Editing an antibody against a Ner DNA-binding protein

The target is a Ner winged helix-turn-helix DNA-binding domain-containing protein from Azospirillum, possibly just one domain of it. The binder is an antibody Fv with a heavy chain (HC) and a light chain (LC).

Target sequence: MAKPVVPLDPADRRDWVISALRRKGSSMRQIAFQIGVCPQAVAQALHLPSARIEAALAEKLELAVQDLFPERYRADGTRLCRTRLPDRKAA

Starting design: VH: EVKLVESGGGLVQPGGSLRLACATSGFTFSDSRMSWVRQPPGKALEWLGFILGKLGRYTTEYSASVKGRFTISRDNSQSSLYLQMNTLRAEDSATYYCARGDLSKDDLLEYWGQGTLVTVSA VL: DIVMTQSPSSLAVSAGEKVTMNCKSSQSLLESVYGDNYLAWYQQKPGQSPKLLIYWASTRASGVPDRFTGSGSGTDFALTISSVQAEDLAVYYCKQHFLLSTFGGGTKLEIK

Co-folded model of the target and the binder:
């Protein structure tokens, strides 16, 4: 079976991620709760790189992180950009 | 059905240590965030901290009142949550509850154990 | 830390009366992405563990009677019991879960 094609456009990818999480019985809010960050931090990770949140989204969607954020990772999974720390106090 | 049962409470001297356990069943424990809450006799509830599930890499957070003295841990193979309490003080005397929130409802402590009493007294 | 302040600390009413108790937070609990207030109400009857009544400020938990109504937004919240019954004898706690959770001091409800 072919891998799902994740949109590169940020707005299209956001919508795709929301729908894909729903099909897994999850949500961006649930991800935030599960990893101990505020919901705004998860939403921001779709625009501003955050390695921790990217890894959590990819794990939940059963994707390699480089397939979910190909502009942020090499094909071997090596990260290409600096990360910011998510807001941790909400969790 | 979700079930939480605390144990390990008792009488302890100031400066002593005590380890509480929370046995769980009826849910996928390793996926779940777990919390500890205490209540001194006749007083308000006080949230103590949580430990995250697998997606959160089992990291912990603590209230300021217990940070540095209390340690939350878990044994996923036994579906058990623990609270290690060190350097106990009289103000730590309370009933201690473990609690779990439904994943879809954030940290809304929907499931509670019956509590275990800790008394810190000379 | 977000400080939660409940008032009154206690009250006594006759069965069938309407009661309102208040909860105030030191910071807004309104979450901007989802538009929910991260405020919950718990009931603790004598000798029992706490029970979740209301979450997201106004949503009743499963099995909670219609007489319990949560309201408010931002920093000011209320729990209203429209017609108090004898089994409502309890201490009621608000709790924020916007940041690391904190409980209010509680409101004790007694039935005359």

The site centres on a helical stretch from Arg29 to Ile35 and the following loop and helix, including Pro39 and Gln40. It extends to Ala56, Glu59 and the C-terminal tail. Antibody residues always carry HC or LC, and unlabelled residues are the target's. Numbering is sequential along each chain, not by an antibody convention.

All structures and binding effects here come from computed models, not measurements. Each mutant is made from, and compared with, the best design so far, called the parent.

Mutant 1. LC Glu31, in CDR-L1, rests against Pro39. Is LC E31D likely to gain or lose affinity? Prediction: likely to gain, and the edit is carried forward. LC Asp31 only grazes Pro39 and Gln40, but new contacts appear elsewhere: HC Leu52 with Gln34, LC Phe98 with Pro39, and LC Leu99 with Val37. A shorter side chain with the same charge may let the neighbouring loops settle closer.

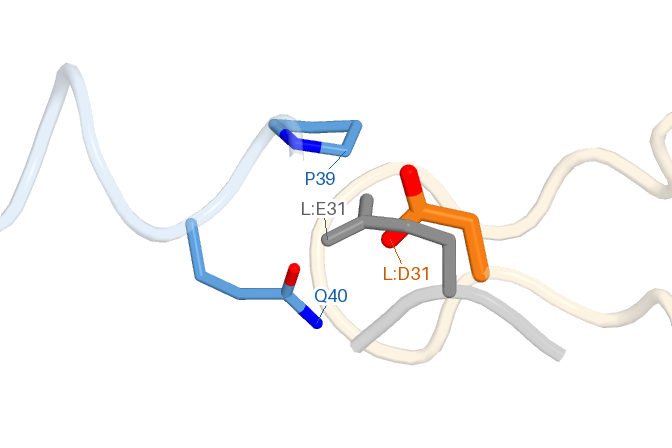
LC E31D beside Pro39 and Gln40, with the old side chain in gray, the new one in orange and target residues in blue. Each close-up shows one of several predicted models, with close polar atoms joined by dashes; the discussion ignores those that don't recur across predictions.

Mutant 2. HC Leu52, in CDR-H2, lies against Gln34 and Ile35. Does HC L52F improve binding? Prediction: no, it is a regression, and the parent stays. The mutant has no reliable modelled placement, so its contacts are unknown. A rigid aromatic ring may fit the end of this helix less well than leucine.

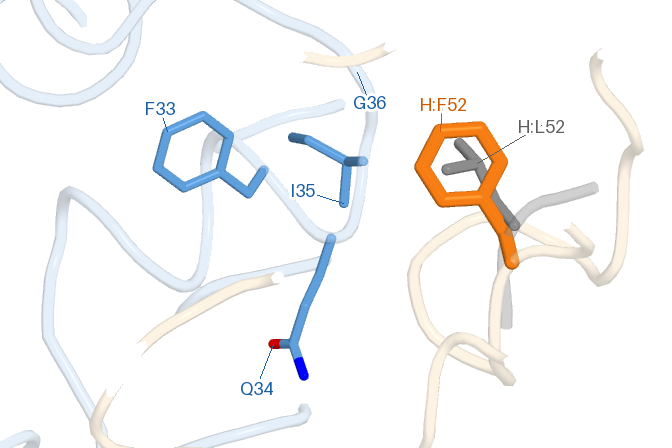
HC L52F with target residues Phe33 to Gly36.

Mutant 3. HC Leu55, in CDR-H2, nestles among Ile31, Gln34, Ile35, Ala56 and Glu59. In CDR-H3, HC Ser104 brushes Gln30 and HC Asp107 meets Phe33, while LC Tyr34 in CDR-L1 lies against Arg29 and Pro39. What do HC L55V, HC S104P, HC D107E and LC Y34H together do to the interaction? Prediction: they loosen it greatly, and none is kept. No dependable complex emerges. Shrinking two well-placed side chains could cost packing, and proline could distort its loop, but no single edit can be blamed.

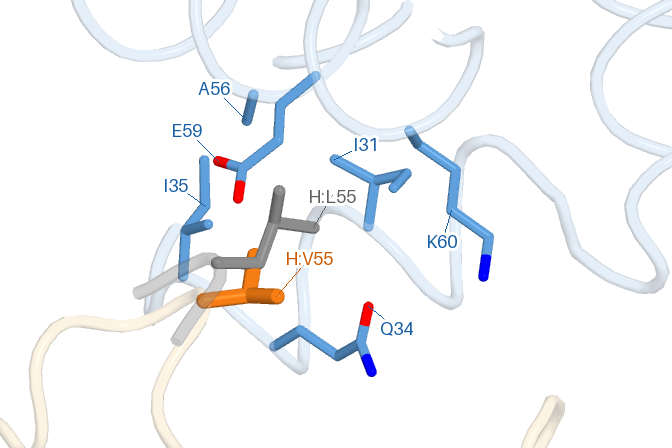
HC L55V with Ile31, Gln34, Ile35, Ala56 and Glu59.

Mutant 4. HC Leu103, in CDR-H3, makes only glancing contact with Gln30, Phe33 and Gln34. Is affinity likely to rise or fall with HC L103N? Prediction: likely neither, so the parent is retained. HC Asn103 forms a hydrogen bond to Gln30 through its backbone. Such a bond needs no particular side chain, and the leucine probably had little packing to lose.

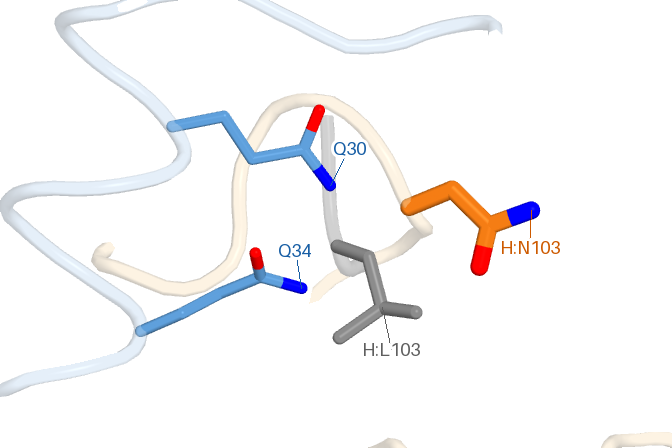
HC L103N near Gln30 and Gln34.

Mutant 5. HC Asp31, in CDR-H1, just reaches Gln34. Is HC D31E an improvement? Prediction: no, binding is neither better nor worse, and the edit is not adopted. HC Glu31 touches Gln34 just as lightly, while LC Leu99 picks up a contact with Gly36. At the rim of the interface, a longer acid seems to make little difference.

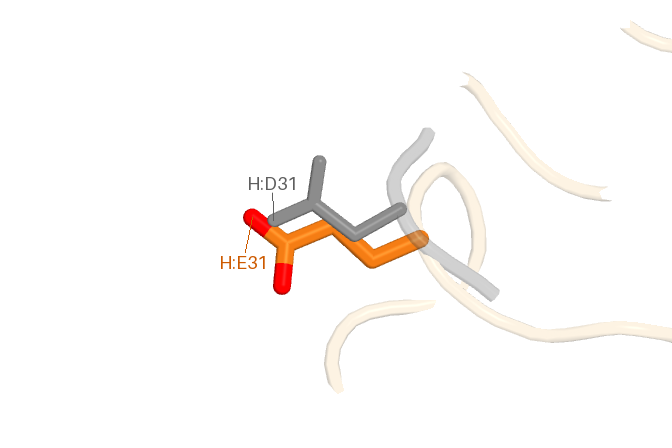
HC D31E, with no target residue near enough to be drawn.

Mutant 6. The ring of LC Tyr34 sits against Arg29 and Pro39. How does LC Y34D affect the interaction? Prediction: it loosens it sharply, and tyrosine stays. The model cannot place this mutant with any certainty. Aspartate could pair with arginine, but it probably cannot replace the broad surface that a ring offers to both arginine and proline.

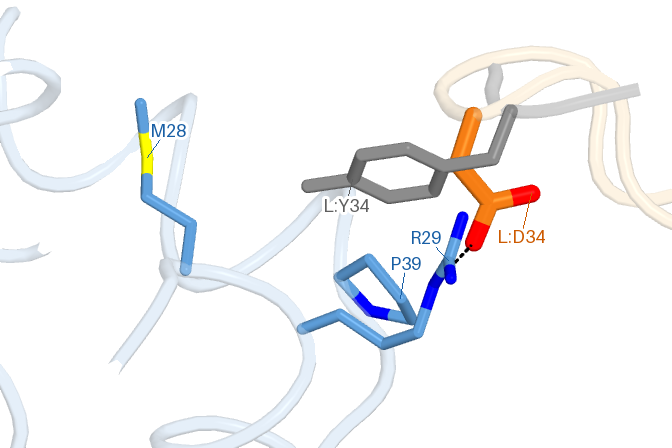
LC Y34D with Met28, Arg29 and Pro39.

Mutant 7. LC Asp31 skims Pro39 and Gln40. Is LC D31W likely to gain or lose affinity? Prediction: likely to lose a great deal, so the parent stands. No trustworthy binding arrangement is found. Since aspartate also outperforms the longer glutamate, space here may be too limited for tryptophan.

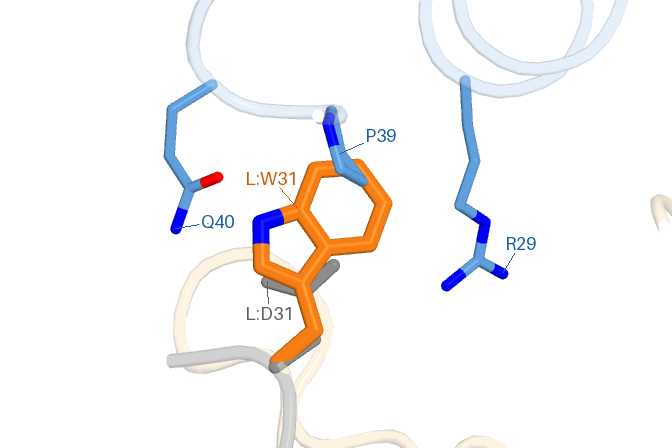
LC D31W laid onto the parent's pose, near Arg29, Pro39 and Gln40.

Mutant 8. LC Phe98, in CDR-L3, leans on Pro39. Does LC F98Y make a better binder? Prediction: yes, and this mutant becomes the parent. LC Tyr98 keeps the Pro39 contact, extends to Cys38 and Gln40, and hydrogen bonds to Gln40. HC Leu52 also meets Gly36. The added hydroxyl probably helps by engaging a polar neighbour without sacrificing the ring's packing.

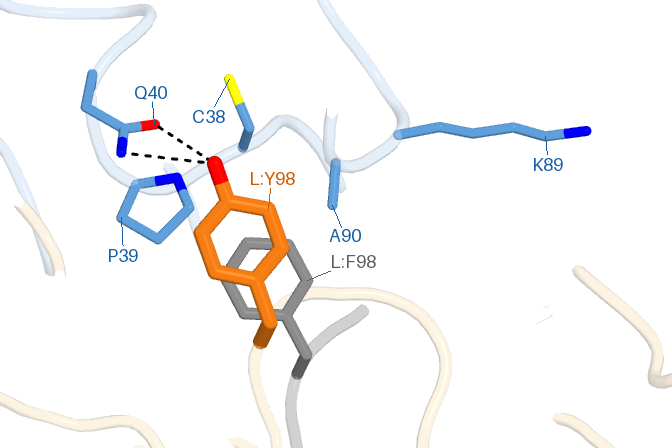
LC F98Y beside Cys38, Pro39 and Gln40.

Mutant 9. HC Leu55 occupies the patch formed by Ile31, Gln34, Ile35, Ala56 and Glu59. What does HC L55G do to the interaction? Prediction: it loosens it severely, and the edit is dropped. The mutant finds no well-defined position on the target. Glycine presumably leaves this largely hydrophobic patch uncovered and may also make the loop more flexible.

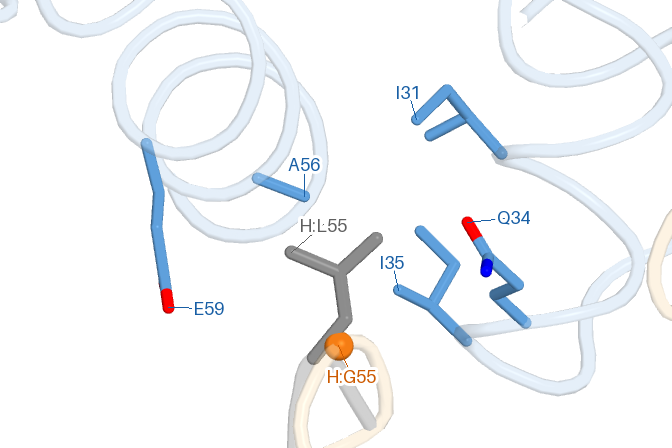
HC L55G laid onto the parent's pose, with Ile31, Gln34, Ile35, Ala56 and Glu59.

Mutant 10. LC Leu99, in CDR-L3, contacts Val37. Is LC L99T likely to raise or lower affinity? Prediction: likely to lower it greatly, so leucine remains. LC Thr99 merely brushes the tail at Lys89, Ala90 and Ala91. HC Leu52 loses Gly36, HC Leu55 loses Ile31, and LC Tyr38 loses its hydrogen bond to Arg29. New contacts, HC Asp106 with Arg29 and LC Tyr34 with Pro39, apparently do not compensate. The scattered changes suggest that the smaller, more polar residue shifts the whole fit.

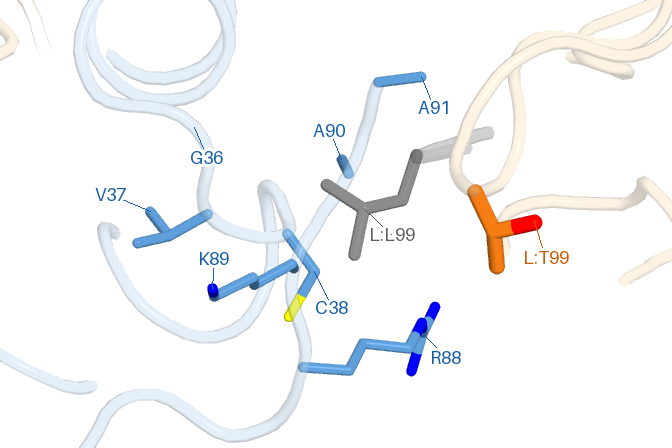
LC L99T with Gly36 to Cys38 and Arg88 to Ala91.

Mutant 11. HC Gly56, in CDR-H2, lightly touches Gln34 and Ile35. Does HC G56Y improve binding? Prediction: no, it is a large regression, and the parent is unchanged. The modelled complex is too uncertain to interpret. Glycine allows a close backbone approach and unusual turn angles, either of which tyrosine could prevent.

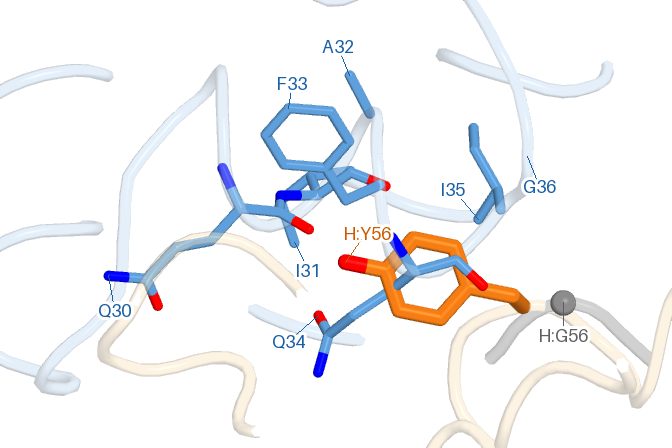
HC G56Y laid onto the parent's pose, beside Gln30 to Gly36.

Mutant 12. HC Asp107 has no consistent target contact in the present parent. What does HC D107E do to the interaction? Prediction: it tightens it, and the edit is carried forward. HC Glu107 lies against Phe33, probably because the extra methylene provides the reach. LC Leu99 loses Val37, so that contact alone is unlikely to explain the leucine's value. The same edit was part of mutant 3, which shows how a combination can hide a useful change.

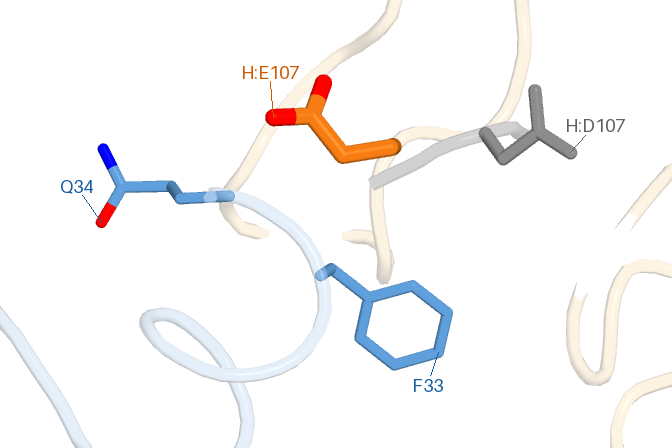
HC D107E near Phe33 and Gln34.

Mutant 13. HC Ser30, in CDR-H1, makes no lasting target contact. In CDR-L1, LC Asp31 now touches and hydrogen bonds to Gln40, LC Val33 also meets Gln40, and LC Tyr38 lies against Arg29, Phe33 and Pro39. Is affinity likely to rise or fall with HC S30K, LC D31N, LC V33F and LC Y38L together? Prediction: likely to rise, and all four pass into the parent. HC Lys30 stays clear of the target, LC Asn31 keeps the Gln40 bond, LC Phe33 covers Gln40 and Ala43, and LC Leu38 only grazes Arg29 and Pro39. LC Tyr34 gains contacts with Pro39 and Gln40, and HC Gly56 forms a backbone-to-backbone hydrogen bond with Gln34. LC Tyr98 gives up its Pro39 contact and Gln40 bond. Better coverage around Gln40 may explain the gain, but no edit can be credited individually.

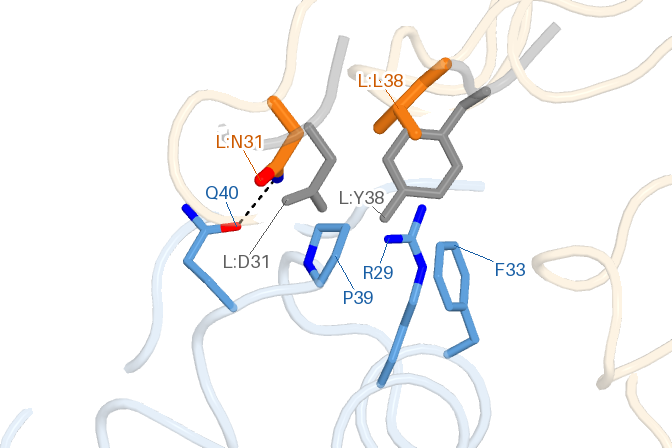
LC Y38L and LC D31N with Arg29, Phe33, Pro39 and Gln40.

Mutant 14. LC Tyr34 now spans Arg29, Pro39 and Gln40. Is LC Y34D an improvement in this parent? Prediction: no, a regression, though milder than in mutant 6, and it is not kept. LC Asp34 touches Arg29 and forms a salt bridge with it, and LC Asp36 gains packing there too. However, position 34 of the LC no longer covers Pro39 or Gln40, and LC Asn31 loses its Gln40 bond. The charge pair seems to be worth less than the ring it replaces.

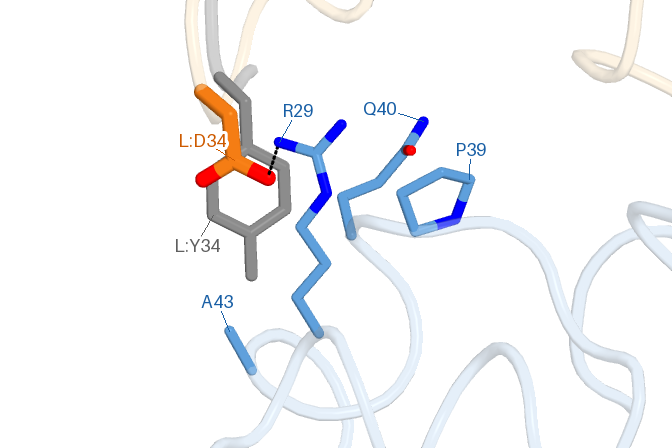
LC Y34D with Arg29, Pro39, Gln40 and Ala43.

Mutant 15. HC Leu55 still sits among Ile31, Gln34, Ile35, Ala56 and Glu59. What effect does HC L55H have on the interaction? Prediction: it loosens it greatly, and the parent stays. No credible placement results. Histidine has bulk but is flat and polar, so together with the glycine result this suggests that the patch needs both volume and hydrophobic character.

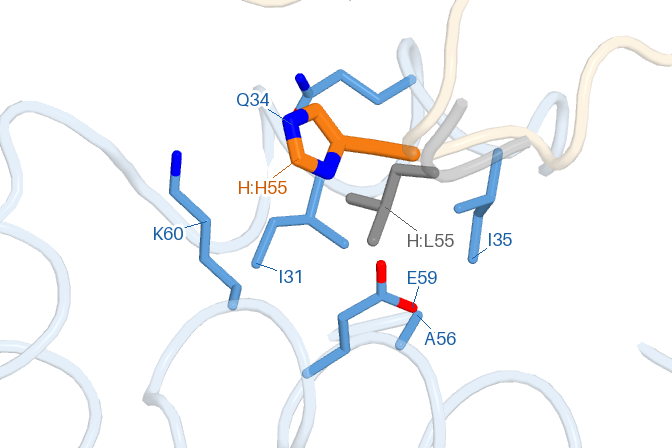
HC L55H laid onto the parent's pose, with Ile31, Gln34, Ile35, Ala56 and Glu59.

Mutant 16. HC Leu55 covers that same patch, HC Gly56 hydrogen bonds to the Gln34 backbone, HC Leu103 rests on Gln30 and Gln34, and LC His97 in CDR-L3 meets Phe33 and Ala91. Are HC L55G, HC G56Y, HC L103I and LC H97N together likely to gain or lose affinity? Prediction: likely to lose heavily, and all are discarded. The complex cannot be modelled reliably. The first two edits were each very unfavorable alone and could account for this, so little is learned about the other two.

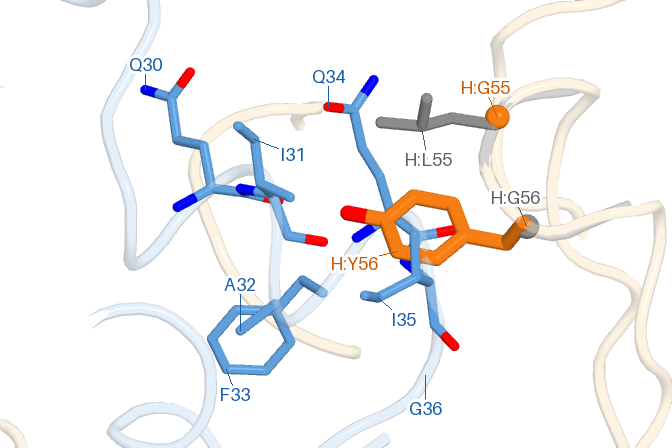
HC L55G and HC G56Y laid onto the parent's pose, beside Gln30 to Gly36.

Mutant 17. HC Leu109, in CDR-H3, has no regular contact with the target. Does HC L109F improve binding? Prediction: no, it is a regression, and leucine is retained. HC Phe109 also stays off the target. HC Arg33 gains packing with Phe33, HC Leu52 with Gly36, and HC Lys105 with Arg29. Meanwhile HC Gly56 loses its Gln34 bond and HC Leu103 leaves Gln30 and Gln34. Any effect is probably indirect, perhaps through a change in the loop's shape.

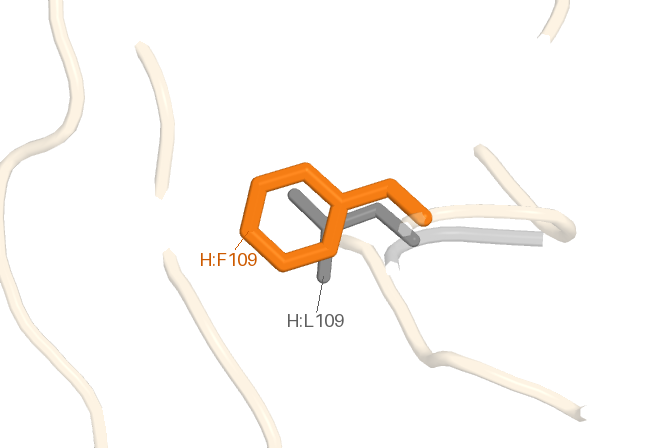
HC L109F, with no target residue close enough to be shown.

The best design overall is mutant 13, predicted to bind far better than the starting design, with a confidently modelled interface. It differs from the start by HC S30K, HC D107E, LC E31N, LC V33F, LC Y38L and LC F98Y.

Final design: VH: EVKLVESGGGLVQPGGSLRLACATSGFTFKDSRMSWVRQPPGKALEWLGFILGKLGRYTTEYSASVKGRFTISRDNSQSSLYLQMNTLRAEDSATYYCARGDLSKDELLEYWGQGTLVTVSA VL: DIVMTQSPSSLAVSAGEKVTMNCKSSQSLLNSFYGDNLLAWYQQKPGQSPKLLIYWASTRASGVPDRFTGSGSGTDFALTISSVQAEDLAVYYCKQHYLLSTFGGGTKLEIK

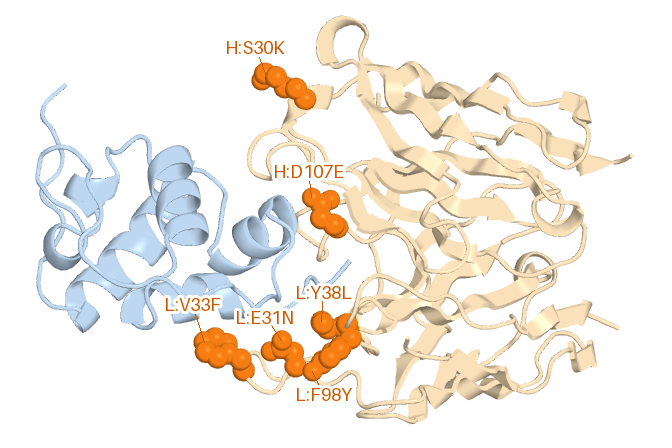
The whole final complex, with the target in pale blue, the binder in pale orange and side chains that differ from the start as orange spheres.

What does this target want from a binder? At the Ile31, Ile35 and Ala56 patch, the predictions favor an aliphatic side chain, HC Leu55, supported by HC Leu52 and by HC Gly56, whose backbone bonds to Gln34. Across Arg29, Pro39 and Gln40 they favor the aromatic ring of LC Tyr34, with a small polar residue, Asp or Asn, at LC position 31. Glutamate is preferred to aspartate at HC 107 for reaching Phe33. Tyrosine is preferred to phenylalanine at LC 98, although its hydrogen bond does not persist in the final model.

In that model, HC Asp106 and LC Asp36 form salt bridges with Arg29, HC Arg33 hydrogen bonds to the backbone of Phe33, and LC Phe33 covers Gln40 and Ala43, though none of these was tested alone. HC 31 tolerates glutamate and HC 103 tolerates asparagine.

The predictions argue against aromatic bulk at HC 52, HC 56, HC 109 and LC 31, against glycine or histidine at HC 55, against threonine at LC 99, and against trading the LC Tyr34 ring for an acid, even one that makes a salt bridge.